# Substitutions in a minibinder against 8-oxo-dGTP diphosphatase

The target was 8-oxo-dGTP diphosphatase, an enzyme that hydrolyses an oxidized guanine nucleotide. The site combined aromatic and aliphatic side chains, mostly on strands and loops, with several lysines and glutamates.

Target sequence: MNSKKKTKTIRVAAGIICDSLEQKKKFFATAKGYGEFKGQWEFPGGKIEDGETPEQALIREIKEELGVRVRIGALIDTIEYDYPNFHLVMYCFFCELIEGEIKLLEAESGKWLTKETLYEVSWLPADVILVARIKELIC

The starting design was a helical minibinder of 67 residues: SPAEVERRAQEYISKVVDLDPDIAHRLQNKVMFLLQRGDPRAVEVARRVEELLEAGDAAGARRVLSQ

Folding the sequences together gives this model.
């Protein structure tokens, strides 16, 4: 009899790129949804690889996805979410753009959002939790 | 039935988790998106991604997820 598969944990980092770490008036989000099926928005980031800190992974992923370099700010939260076949742990940081201009190298869409427009897009499940936390912090 | 479609898609996602966790995360989100819209392609997308990863074609799997 085969044993049940254990739930695997996937660790990711997410960066809330702000207009500035001091002001935090605008936040950059992306969507990897295709064509008319847009509706799954997230903050830039990705999987933390072996040997990386969450901050190192975030810098790498933002460069890969957006072609820019960022300064990592404060840790906002560590968000956990249970999917049917894996557990997600997401390390979330405020970031500030320090070099380059954002290019959509992987995402289909990108948008600067404000406190008032954060809910104008449909967020991925873990990112919904993050958006709520962001709104609490910038009130 | 929507429940059967989800169950079948999750069987493929379970295999993808072992093959490429990053792709598994992306696949899970796309399947949830398709299921929420009642799109029957959820199982086919999951099956195809799993098939491509088994063949060592991660780039192909990512292309399917970008469609």

Every structure and binding outcome described here was computed, not measured. Each variant was compared with its parent, the best design up to that point.

## The two ends of helix 2

The first variant carried P21D/Q28S. Binder P21 had rested on target I10, and Q28 on target Y83 and F86. Predicted affinity rose, and this became the parent. D21 kept I10 and formed salt bridges with target K8 and K47, while S28 retained both aromatic contacts. Binder V17 also gained a backbone hydrogen bond to K8. Charge pairing probably helped, although the two substitutions were not separated.

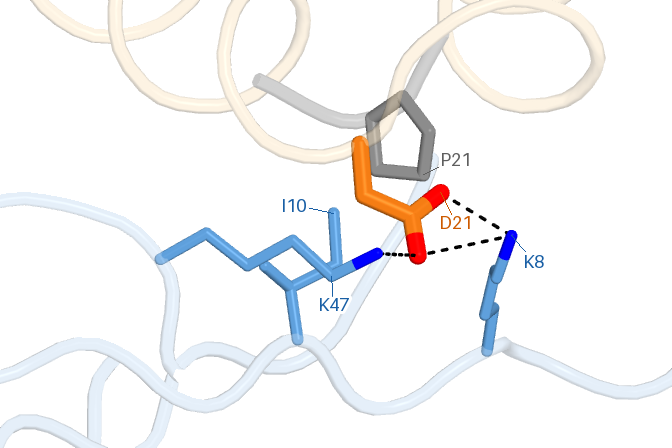
P21D beside target K8, I10 and K47, with the old side chain gray, the new one orange and target residues blue. Only one of the repeated predictions is pictured each time, with dashes for its possible hydrogen bonds; the text counts only contacts that most of the models share.

D22Y replaced an aspartate that lay against target K47 and hydrogen-bonded to its backbone, close to the like charge of target E61. The variant underperformed badly in silico. It could not be placed reliably on the target, perhaps because the ring was too bulky here.

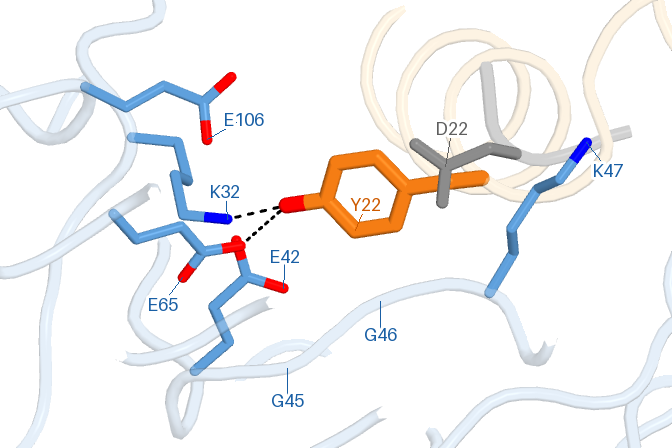
D22Y with nearby target residues including G45, G46 and K47.

Farther along the helix, M32H changed a methionine lying on target Y83 and P125. Predicted affinity hardly moved, and the parent stayed. Histidine kept only P125, suggesting that this residue's contact with Y83 was dispensable.

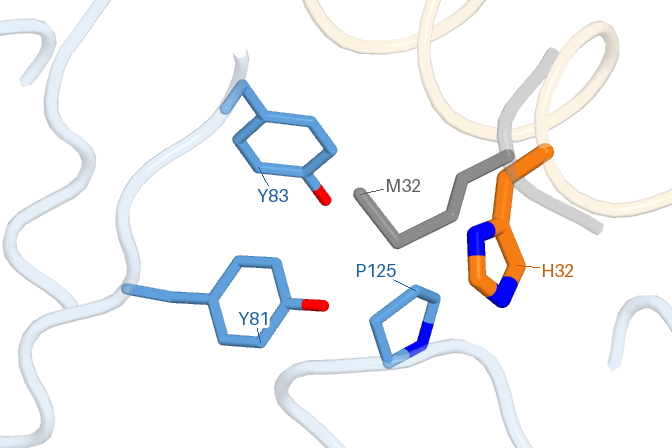
M32H beside target Y81, Y83 and P125.

## The flanking helices

In helix 3, R41M replaced an arginine that grazed target F37. It was computed to be neutral and was not kept. Methionine found no steady partner, so the arginine apparently contributed little in this parent.

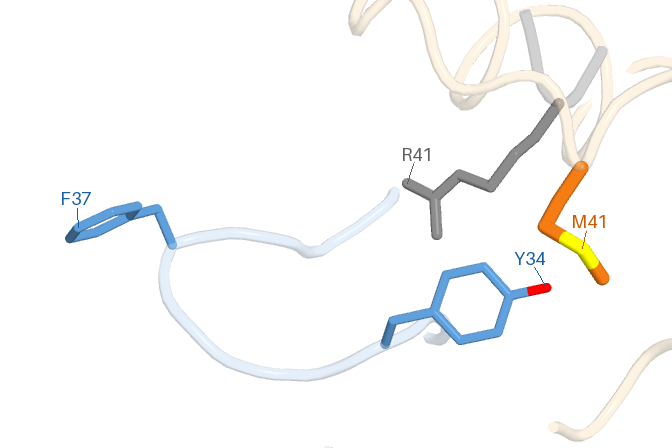
R41M near target Y34 and F37.

In helix 1, I13N altered a residue in marginal contact with target N85. Predicted affinity fell steeply, and no dependable binding mode emerged. So slight a contact does not explain the loss; the isoleucine may have supported the binder's own fold.

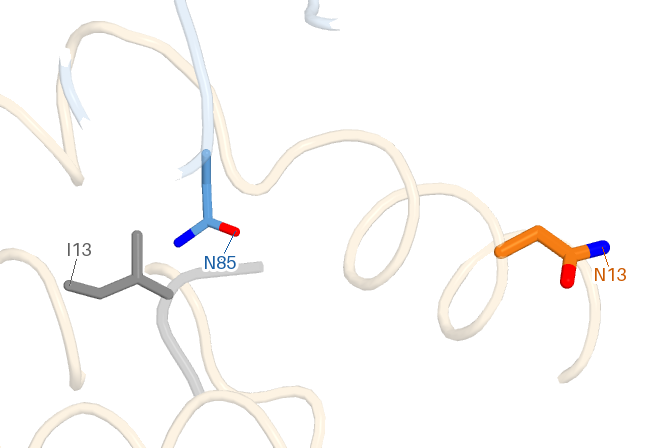
I13N near target N85, with the variant laid onto the parent's pose.

Next door, S14Y replaced a serine that also brushed target N85. The variant performed like its parent in silico and was set aside. Tyrosine lay against target K5 and N85, but binder R37 and D39 lost touch with target F37, possibly offsetting any gain.

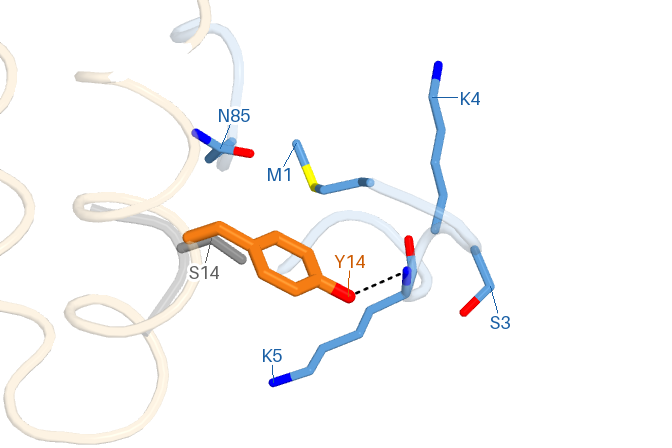
S14Y with target residues including K4, K5 and N85.

## Helix 2 against the target's strands

D22Q removed the charge from the aspartate that sat against target K47 and near E61. The substitution was computed to be favorable and was carried forward. The pose shifted, leaving glutamine in light contact with target G46, K47 and E61. Relief of repulsion from E61 was the likely reason: tyrosine had also removed the charge, but glutamine did so with a slim, flexible, polar side chain.

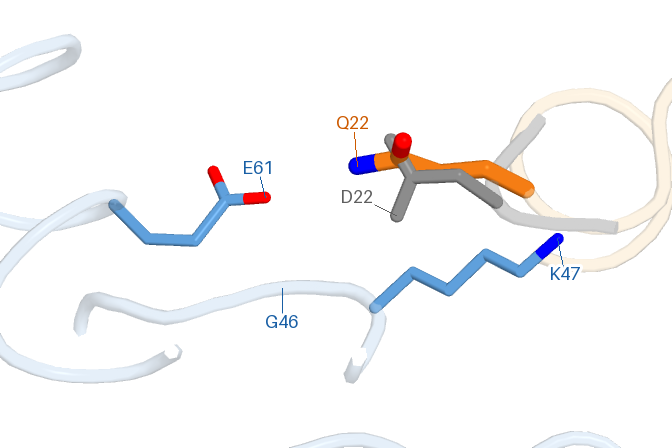
D22Q beside target G46, K47 and E61.

H25I replaced a histidine that hydrogen-bonded to target Y83 and nestled against Y83, F86 and L88. Predicted affinity rose sharply, making this the new parent. Isoleucine gave up Y83 and sat among target I10, F86 and L88, while binder V17 gained contact with F86. This nonpolar patch probably suited a branched hydrocarbon better than a polar ring, even at the cost of a hydrogen bond.

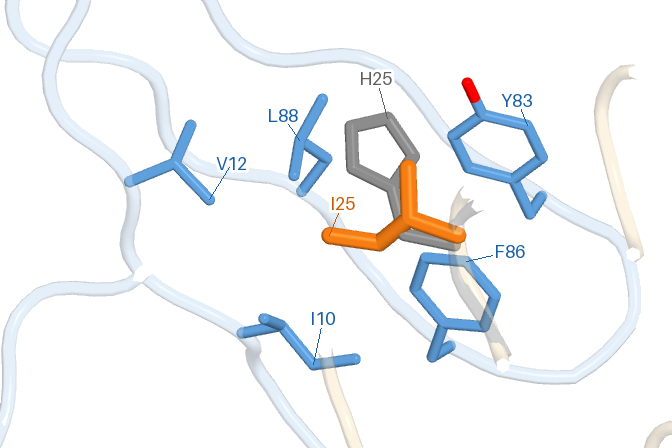
H25I among target I10, V12, Y83, F86 and L88.

## Along helix 2 and out to helices 3 and 4

F33T shortened a side chain that leaned on target F37 and Q40. The variant was expected to be a weaker binder. Threonine only skimmed Q40 and was presumably too short to reach the F37 ring.

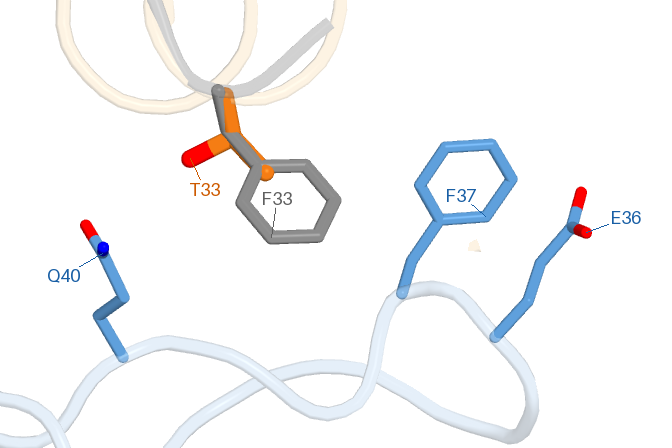
F33T near target E36, F37 and Q40.

S28K/S66D changed two serines, the first against target Y83 and F86, the second in helix 4 at the fringe of target K32, G33 and Y34. The pair was computed to be strongly unfavorable. The binder adopted a different pose, with K28 faintly contacting target Q40 and S122, and D66 target Y119 and K135. Lysine may have fitted poorly against the aromatic rings, but either substitution could have been responsible.

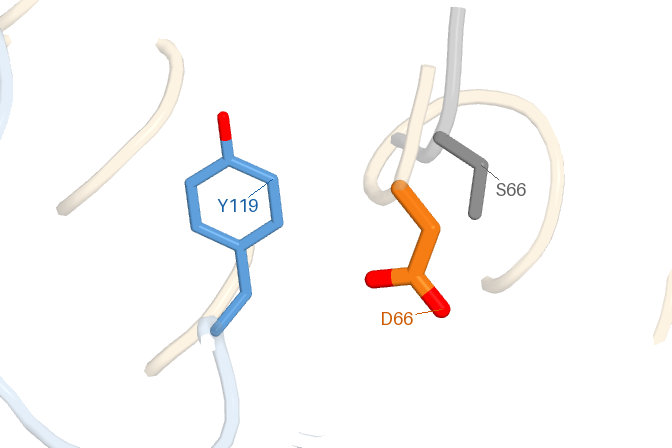
S66D near target Y119, with the parent laid onto the new pose.

D21Y replaced the aspartate that formed salt bridges with target K8 and K47 and touched I10. This variant fell far below the parent in predicted affinity. Tyrosine contacted all three residues but made neither salt bridge; binder V17 also lost its hydrogen bond to K8, and I25 its contact with target L88. Packing alone apparently could not replace a negative charge between the lysines.

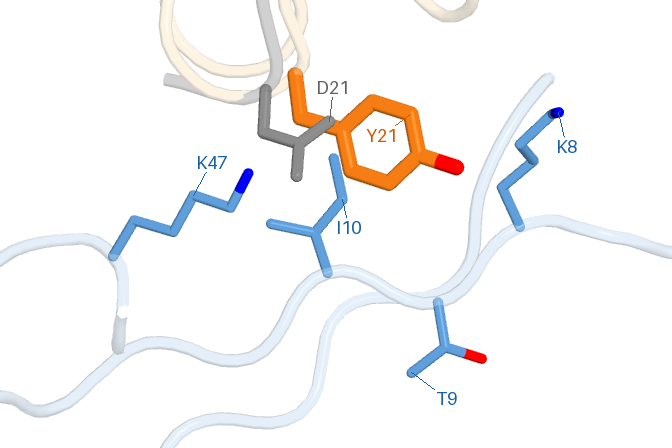
D21Y beside target K8, T9, I10 and K47.

F33R exchanged the ring on target F37 and Q40 for a long, charged side chain. Predicted affinity was essentially unchanged, and phenylalanine stayed. Arginine preserved both contacts and hydrogen-bonded to Q40, although binder M32 lost target P125. Taken with threonine, this suggested that reach mattered more than aromaticity.

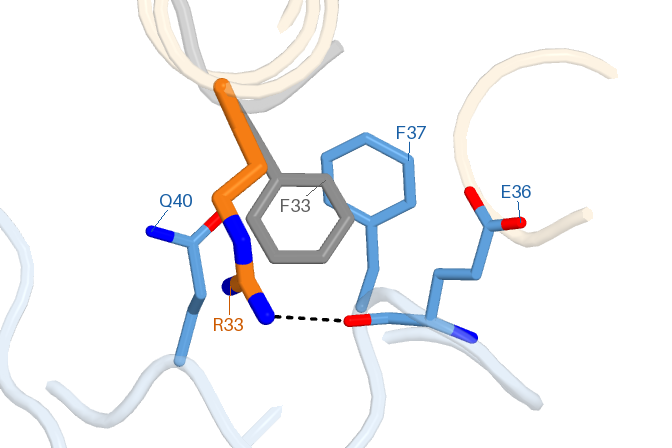
F33R near target E36, F37 and Q40.

M32Y put a ring in place of the methionine on target Y83 and P125. It underperformed in silico. Tyrosine kept only P125, but histidine had done likewise without penalty in an earlier parent, so the contacts do not explain the difference. The larger ring may have been harder to accommodate.

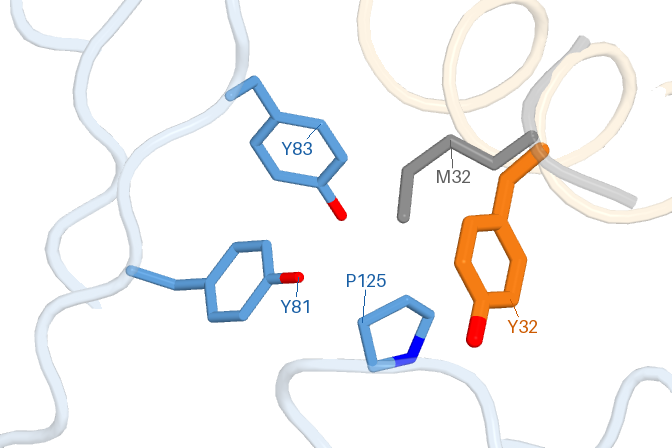
M32Y beside target Y81, Y83 and P125.

N29L replaced an asparagine that hydrogen-bonded to target Y83 and lay against Y83 and L124. The result was expected to be a much weaker binder, and its placement on the target was uncertain. Leucine is similar in size but has no side-chain hydrogen-bonding group, which pointed to the bond with Y83 as an anchor.

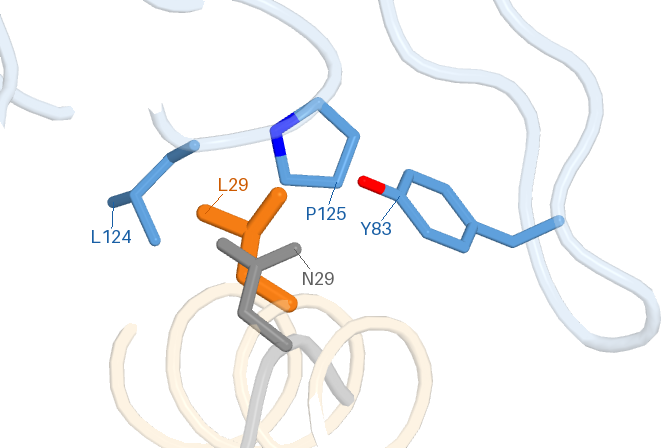
N29L beside target Y83, L124 and P125.

D21E/S66A lengthened the acid between target K8 and K47 and trimmed the serine bordering target K32, G33 and Y34. The pair roughly matched the parent in silico and was not adopted. Glutamate kept both salt bridges, and A66 settled against Y34 with a hydrogen bond between backbones. Either acid seemed adequate at position 21, though opposing effects of the two substitutions could not be excluded.

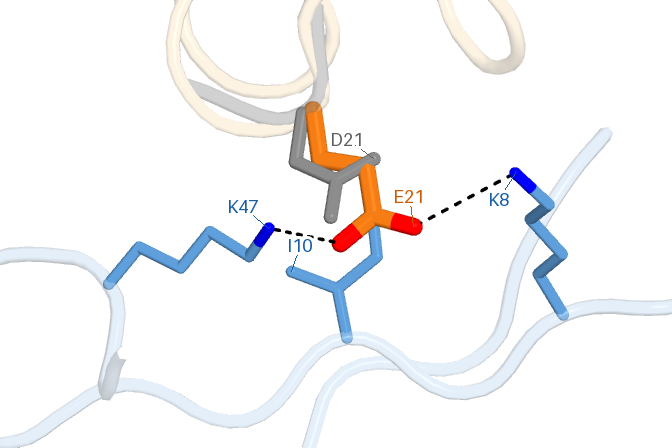
D21E beside target K8, I10 and K47.

## Contacts with the target's loops

L34M/R41A altered two residues resting on target F37; in this parent, R41 also formed a salt bridge with target E36. Predicted affinity dropped heavily, and no trustworthy pose was found. A weakened hold on that loop was plausible, but neither substitution could be singled out. R41M had been tolerated, though in a parent without the salt bridge.

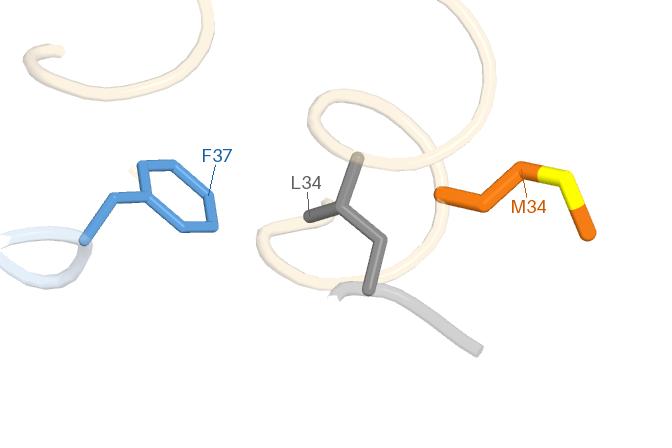
L34M near target F37, with the variant laid onto the parent's pose.

Q10L replaced a helix 1 glutamine that touched target P84 and made both a side-chain and a backbone hydrogen bond to target N85. It was computed to make little difference, and the parent was retained. Leucine kept P84 and the backbone bond, so the side-chain bond probably added little.

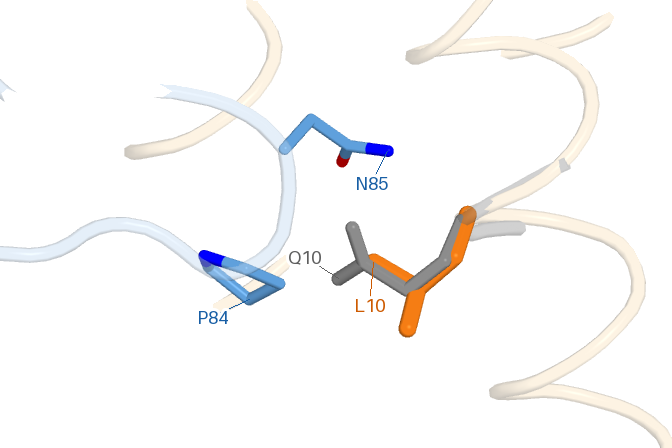
Q10L beside target P84 and N85.

## The interface as a whole

The best design carried P21D/D22Q/H25I/Q28S and far outperformed the starting design in silico, with a confidently predicted interface.

Its sequence was: SPAEVERRAQEYISKVVDLDDQIAIRLSNKVMFLLQRGDPRAVEVARRVEELLEAGDAAGARRVLSQ

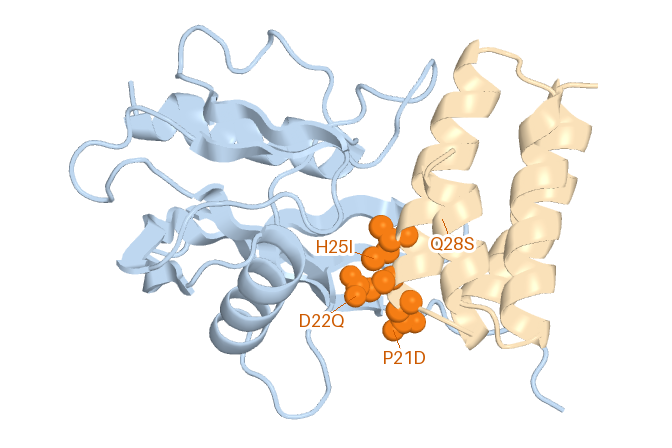
The final complex, with the target pale blue, the binder pale orange and the side chains that differ from the start as orange spheres.

The predictions favored an interface carried by binder helix 2. They preferred an acid at position 21 between target K8 and K47, and a branched hydrophobe at 25 against target I10, F86 and L88. At 22 they favored a neutral amide, which in the final model hydrogen-bonded to target E61 and the K47 backbone. Serine was accommodated at 28, and asparagine was favored at 29, bonded to target Y83. Methionine or histidine served at 32, and position 33 called for enough length to reach target F37. Binder I13 and the L34 and R41 pair appeared worth preserving, while positions 10 and 14 tolerated the changes tried.

The predictions argued against tyrosine at 21, 22 or 32, leucine at 29, threonine at 33 and asparagine at 13, and against the combinations S28K/S66D and L34M/R41A.